# A helical minibinder against a *Mizugakiibacter sediminis* histidine kinase

A lone tyrosine stood out among the leucines, valines and isoleucines of a largely helical site on the target, a histidine kinase from *Mizugakiibacter sediminis*. The sequence used may be just one domain of it.

Target: MRVGELCNREVVFVRSDETARAAAEVMREFHVGDVVVVVERNGRNMPAGVVTDRDLAIEVVAKGVDPDAITAGDMITQRVVCAELEESYADVLDRMRRAGVRRMPVVDVHGALVGILALDDVLRFVSQQLAEIAQLITVQPQREAMVRA

Starting binder, 72 residues: EKELSEEDEKNFFRIFIIFLKRLKGSFHGKKFSEKDFKIAELFSKNFPNEEIRKKVAEILEMMEEVFKIISQ

Modelled complex:
């Protein structure tokens, strides 16, 4: 199973030069707790980091900083850790564990942002696989029970 | 290979439902047991249908990796 089959292709992002307020507004609008921060390069959005609602609480609210005075890029504290579309999901989950993150931007062969992979996406996939197995099992028993009746 | 009995199919289904519920509960702070993984692993290896066995093995691997992440 490859990352491209698991990830969410509707990724929420902001440009690195947008304000912390803009990042918070995007989080509110799309009902997400984090956004990918990108820089444009050759017409492509390249991941530079991830900013969370916790980052905003700590770096803006707790410090009393004007949210229009700092950018999403200013709030990035760690190198972004990304997954590639063609990677195995096992390698990416191991990387999540080692990096201490529960989600990763997903990039194509050019490093451009194409999606996001989170633990919720893995659980959604497990649920889908369980539903497929349940159909294989449930259809056969139901059909046999009806024949006997 | 032997066809699945109705009871074997129900037990397989129950095991996966239990693991899914326990994994989801771990997101809310409930304890998750390695013993439950060992039981499911043993059951899945003895499942006669090869296609289902492969799907089960992949699901268990994914759930174990998620468990390692949330247990940090």
């Amino acid at each position: 199973m490859r990352v491209g089959e698991l990830c969410n292709r509707e990724v929420v992002f902001v440009r690195s030069d947008e304000t912390a307020r803009a990042a918070a507004e995007v989080m509110r609008e799309f009902h997400v707790g984090d956004v990918v921060v990108v820089v444009e390069r050759n017409g492509r959005n390249m991941p530079a980091g991830v900013v969370t609602d916790r980052d905003l609480a700590i770096e803006v609210v707790a410090k009393g900083v004007d949210p229009d005075a700092i950018t999403a890029g200013d709030m990035i504290t760690q190198r972004v850790v990304c997954a590639e579309l063609e990677e195995s999901y096992a390698d990416v989950l191991d990387r999540m564990r080692r990096a201490g993150v529960r989600r990763m931007p997903v990039v194509d062969v050019h490093g451009a942002l194409v999606g996001i992979l989170a633990l919720d996406d893995v659980l959604r996939f497990v649920s889908q696989q369980l539903a497929e197995i349940a159909q294989l099992i449930t259809v056969q028993p139901q059909r046999e029970a009806m024949v006997r009746a | 290979e032997k066809e699945l009995s109705e009871e074997d199919e129900k037990n397989f289904f129950r095991i996966f439902i239990i693991f899914l519920k326990r994994l989801k509960g771990s997101f809310h702070g409930k304890k998750f047991s390695e013993k439950d993984f060992k039981i499911a692993e043993l059951f899945s290896k003895n499942f006669p249908n090869e296609e289902i066995r492969k799907k089960v093995a992949e699901i268990l691997e994914m759930m174990e990796e998620v468990f390692k992440i949330i247990s940090q």

All structures and binding outcomes here were predicted by computation, and none was measured. Each variant was compared with the parent sequence, meaning the best design up to that point.

## The binder's first and third helices and position 27

The starting binder could not be placed reliably on the target, so its residues had no assignable contacts. The first variant, E9I+I59F, replaced a glutamate in helix 1 with isoleucine and put an aromatic ring in helix 3. Predicted affinity fell. The placement remained uncertain, leaving no structural explanation.

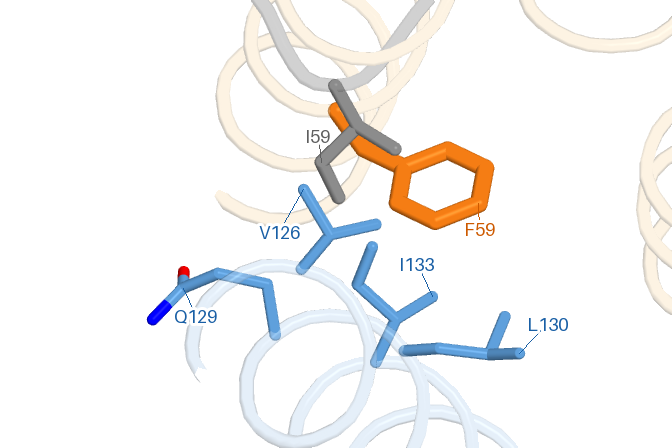
Binder I59F with target V126, Q129, L130 and I133, showing the old side chain in gray, the new one in orange and target residues in blue. These views use one predicted model apiece and draw its polar contacts as dashes; the text follows the consensus of the predictions, so the two can differ.

F27W+K68E enlarged a loop aromatic and reversed a charge in helix 3. The pair was predicted to impair binding, again without a dependable model of the complex.

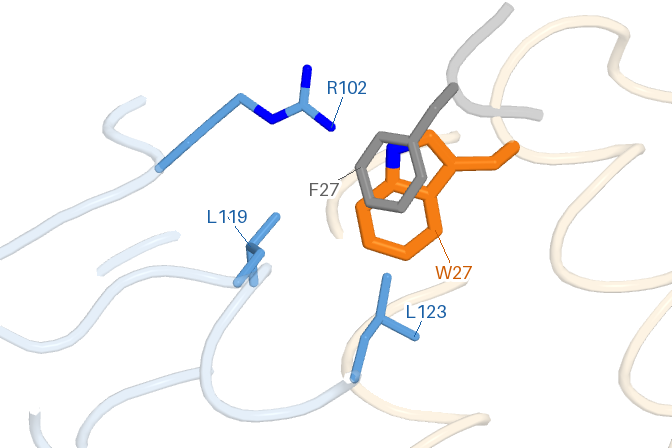
Binder F27W with target R102, L119 and L123.

E61A+M62E moved a negative charge one step along helix 3 and removed a methionine. It lowered predicted affinity, and no clear binding mode emerged. Losing a hydrophobic side chain may have mattered.

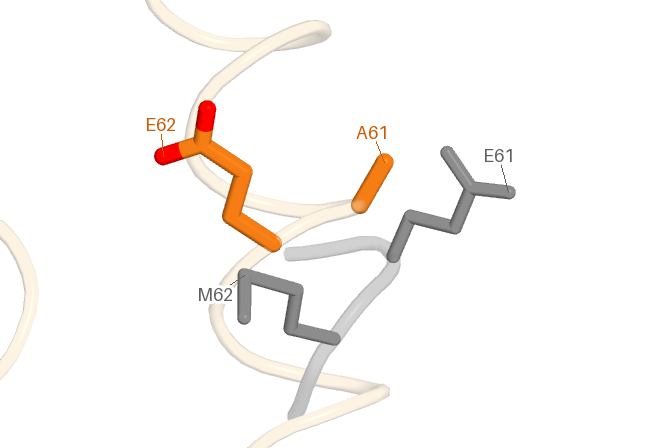
Binder E61A+M62E, with the old binder laid onto the new pose and no target residue near enough to draw.

F16Y+M62H made one side chain in each of these helices more polar. Binding was predicted to weaken, and with the complex still unresolved, neither substitution could be singled out.

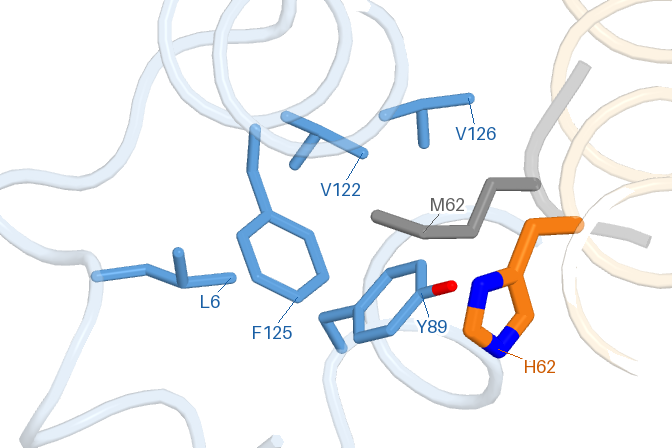
Binder M62H with target L6, Y89, V122, F125 and V126.

F13L+E58L introduced two leucines, in place of a ring in helix 1 and an acid in helix 3. Predicted affinity rose, and this variant became the parent sequence. The binder now adopted a defined position, with L13 against target I137 and L58 against target Y89 and F125. Leucine plausibly suited those two rings better than a carboxylate, which is costly to bury, although F13L may have contributed too.

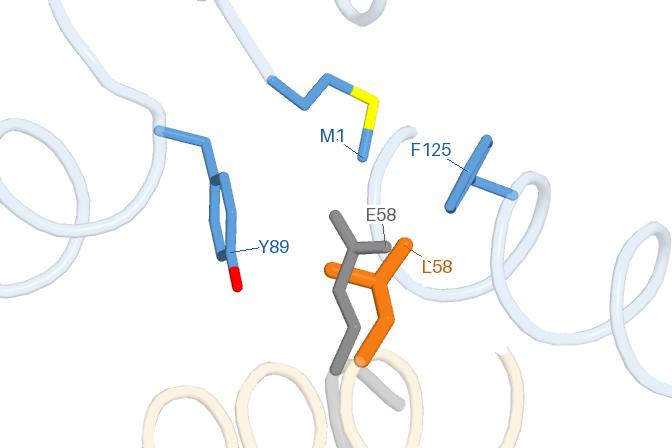
Binder E58L with target M1, Y89 and F125.

F16M+F27V replaced two phenylalanines, in helix 1 and the loop, that had no consistent contact with the target. This was predicted to improve binding greatly, and both substitutions were carried forward. Binder M16 lay against target L130, while V27 still had no regular partner. Elsewhere, binder E9 reached target I137, and binder L20 met target L123 and S127. Shedding one or both rings may have let helix 1 settle along its length.

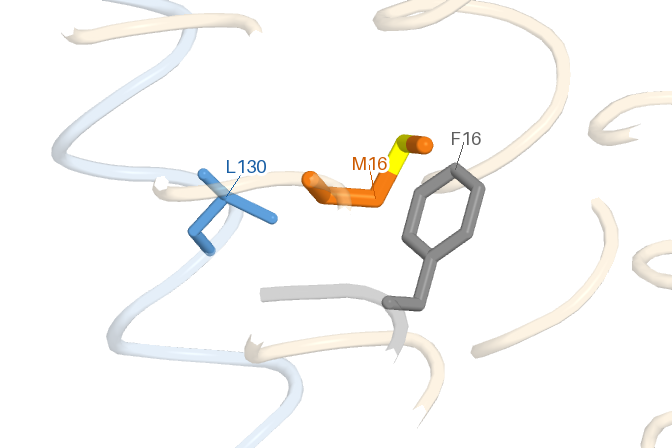
Binder F16M beside target L130, with the old binder laid onto the new pose.

## Along the face of helix 3

K55R+I69V altered two well-connected residues. Binder K55 had hydrogen-bonded to target Q129, formed a salt bridge with E132 and rested on I133 and L136, while binder I69 sat among target L93, M96, R97 and L119. Predicted affinity fell sharply. The arginine kept the hydrogen bond but lost the salt bridge and L136, and the valine no longer reached M96. Binder L58 and E61 also left target Y89, though V27 gained target R102 and L119. Even conservative substitutions apparently disturbed the seating of the helix.

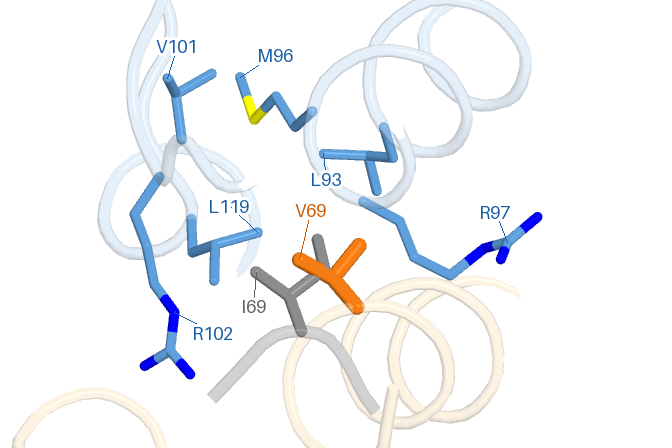
Binder I69V with target L93, M96, R97 and L119.

In L58I+V66L, the binder's leucine had touched target Y89 and F125, and its valine target L119, V122 and L123. The variant was predicted to impair binding. L66 retained all three partners, but I58 lost F125, and binder L20 and K24 came away from target L123. Branching near the backbone may have fitted poorly at 58, or extra bulk at 66 may have displaced helix 1.

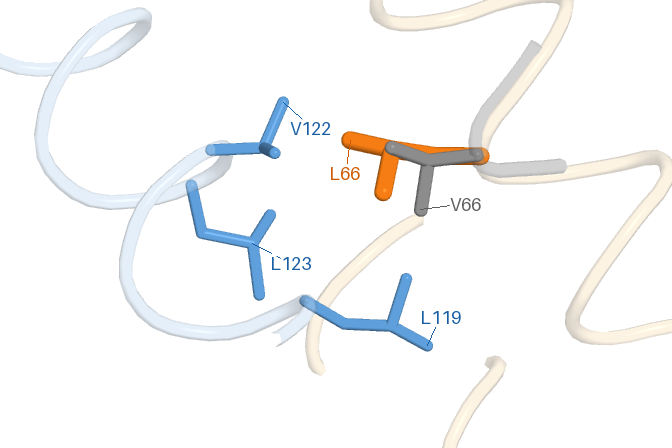
Binder V66L with target L119, V122 and L123.

E1S+V56L changed the binder's first residue, which had no stable partner, and a helix 3 valine that only grazed target I133. A large drop in predicted affinity followed. L56 made fuller contact with I133, while binder L13 lost target A134. These small shifts did not explain so large a penalty.

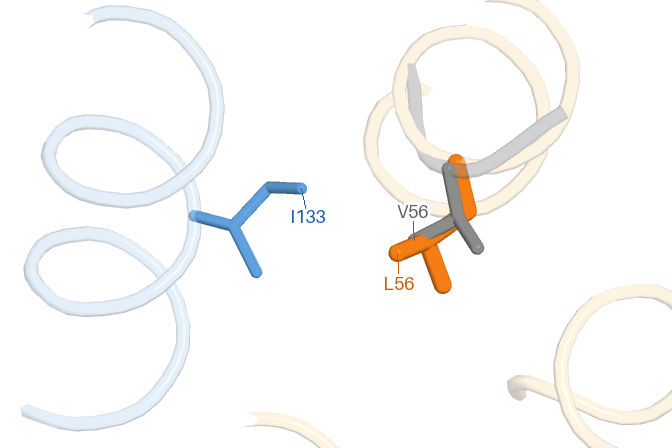
Binder V56L beside target I133.

L23V+I70M shortened a helix 1 residue lying on target L123 and replaced a helix 3 residue lying on target R102. Together they were predicted to impair binding severely. V23 had no lasting contact, and M70 merely brushed target R102 and L119. Binder L20 also lost target L123 and S127, and V66 lost target L119. Although binder M63 picked up L123, this end of the interface seemed to have loosened.

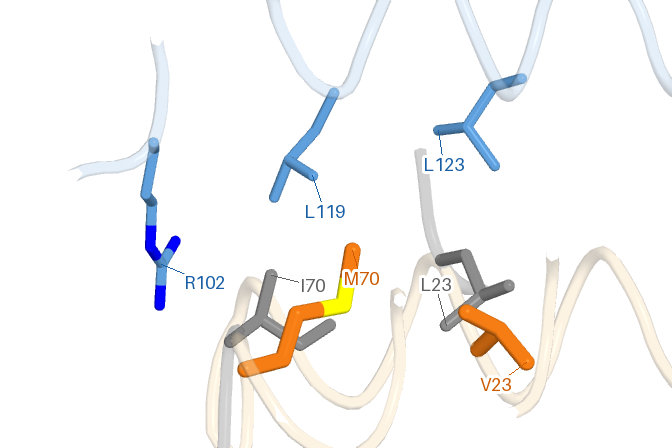
Binder L23V+I70M with target R102, L119 and L123.

## Around the target's tyrosine

E61L+E65R removed two acids from helix 3. Binder E61 had leaned on target Y89 and hydrogen-bonded to it, and E65 had touched target L93. Predicted affinity was essentially unchanged, so the parent sequence stayed. L61 still met Y89, without the hydrogen bond, and R65 touched target A90 as well as L93. These positions looked tolerant, unless opposing effects cancelled.

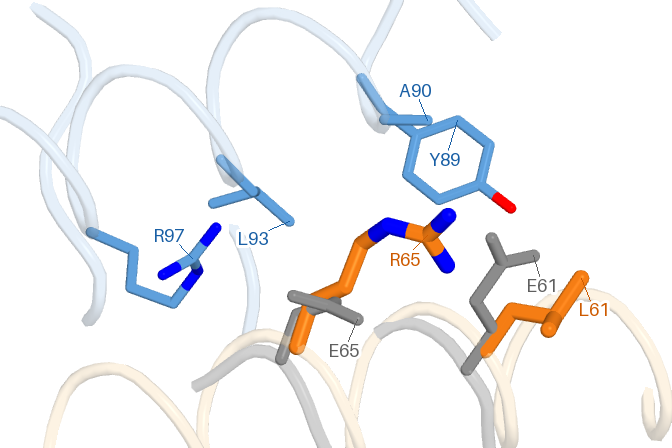
Binder E61L+E65R with target Y89, A90, L93 and R97.

I17E+L58M put an acid where helix 1 had skimmed target L130 and lengthened the residue against target Y89 and F125. Predicted affinity fell steeply. M58 kept both rings and added target M1 and Q129, but E17 found no partner, binder L13 lost target I133, and binder I70 lost target R102. A charge near the hydrophobic surface or the loss of leucine's compact shape could have outweighed the added contacts.

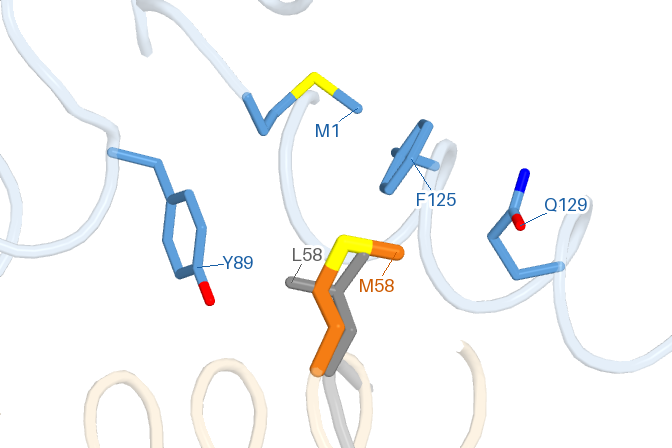
Binder L58M with target M1, Y89, F125 and Q129.

L58K+I70A replaced that same leucine with lysine and trimmed the isoleucine resting on target R102. Binding was predicted to be much weaker. K58 held Y89 but not F125, and binder K55 and E61 lost their hydrogen bonds to target Q129 and Y89. New backbone hydrogen bonds from binder A70 and V27 to R102 apparently could not make up for these losses.

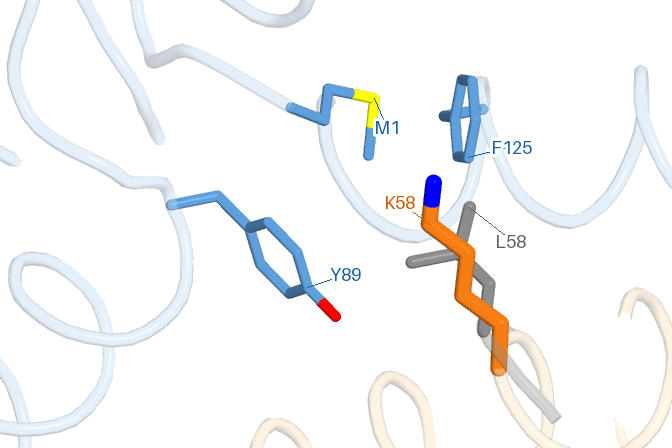
Binder L58K with target M1, Y89 and F125.

## The target's C-terminal helix

K55I+I69E made the binder's partner for target Q129 and E132 nonpolar, and charged the residue nestled among target L93, M96, R97 and L119. This was predicted to impair binding greatly, and the binder could no longer be placed with confidence. Either mismatch was a plausible cause, since isoleucine cannot form a salt bridge and glutamate is poorly suited to a mostly hydrophobic pocket.

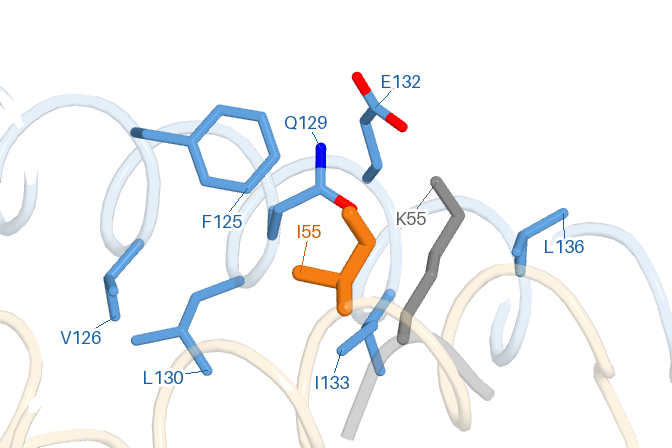
Binder K55I with target Q129, E132, I133 and L136, the variant laid onto the parent's pose.

L20I+K55R combined arginine at that polar site with a reshaping of binder L20, which had spanned target L123, V126, S127 and L130. Predicted affinity dropped markedly. I20 retained only V126 and L130. R55 preserved both the hydrogen bond and the salt bridge, yet lost target L136, as did binder E51. Both arginine variants thus gave up L136, suggesting that charge alone was insufficient, though neither isolated K55R.

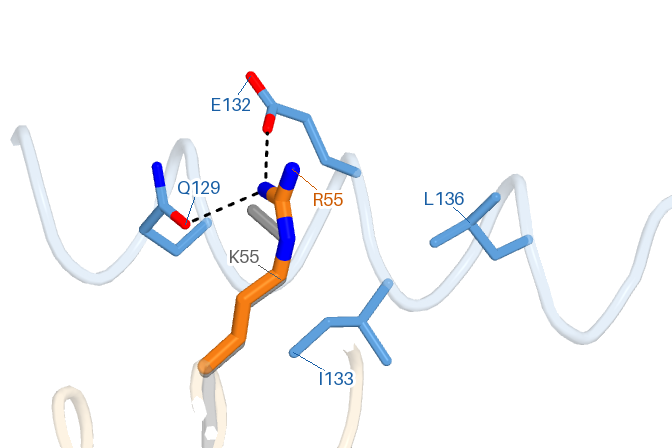
Binder K55R with target Q129, E132, I133 and L136.

E6Q+K10I neutralized two residues early in helix 1, each in only glancing contact with target I137. The pair was predicted to improve binding and was kept. Binder Q6 hydrogen-bonded to the backbone of I137, while I10 remained marginal. Glutamine can donate a hydrogen bond where charged glutamate cannot, a possible explanation, but the substitutions were not tested apart.

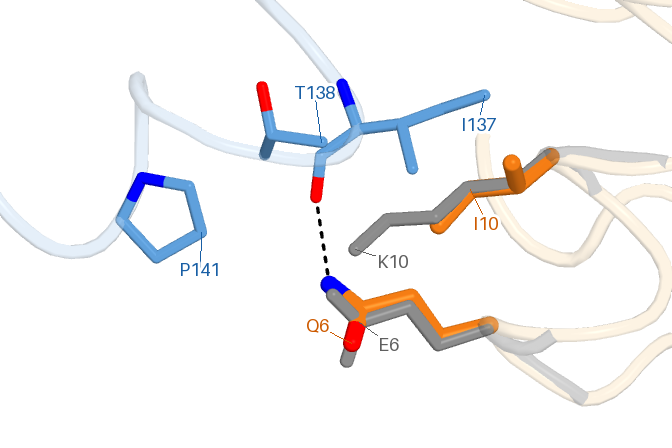
Binder E6Q+K10I with target I137, T138 and P141.

## The whole interface

That variant was the best overall. It carried E6Q+K10I+F13L+F16M+F27V+E58L, with a confidently modelled interface and far higher predicted affinity than the start.

Final binder: EKELSQEDEINFLRIMIIFLKRLKGSVHGKKFSEKDFKIAELFSKNFPNEEIRKKVALILEMMEEVFKIISQ

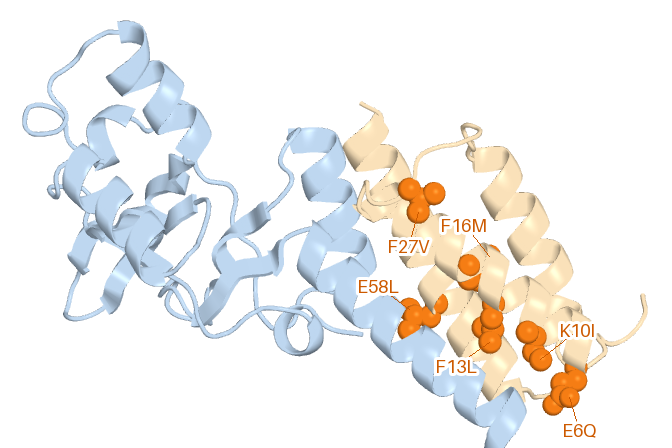
The final complex, with the target in pale blue, the binder in pale orange and side chains that differ from the start as orange spheres.

The predictions favored two binder helices sharing a hydrophobic face. On helix 3, that meant leucine at 58 against target Y89 and F125, methionine at 62 among target Y89, V122 and V126, valine at 66 against target L119 and L123, and isoleucines at 69 and 70 near target M96 and R102. On helix 1, leucines at 13, 20 and 23 and methionine at 16 followed the target helix from I137 back to L123.

The favored polar partners were lysine at 55 for target Q129 and E132, and probably glutamine at 6 for the target backbone. Binder positions 61 and 65 appeared more forgiving. Because substitutions came in pairs, the cautions remain tentative: the predictions favored avoiding aromatic rings at 13, 16 and 27, charges at 17, 58, 62 and 69, and even modest changes of shape where a side chain already fitted closely.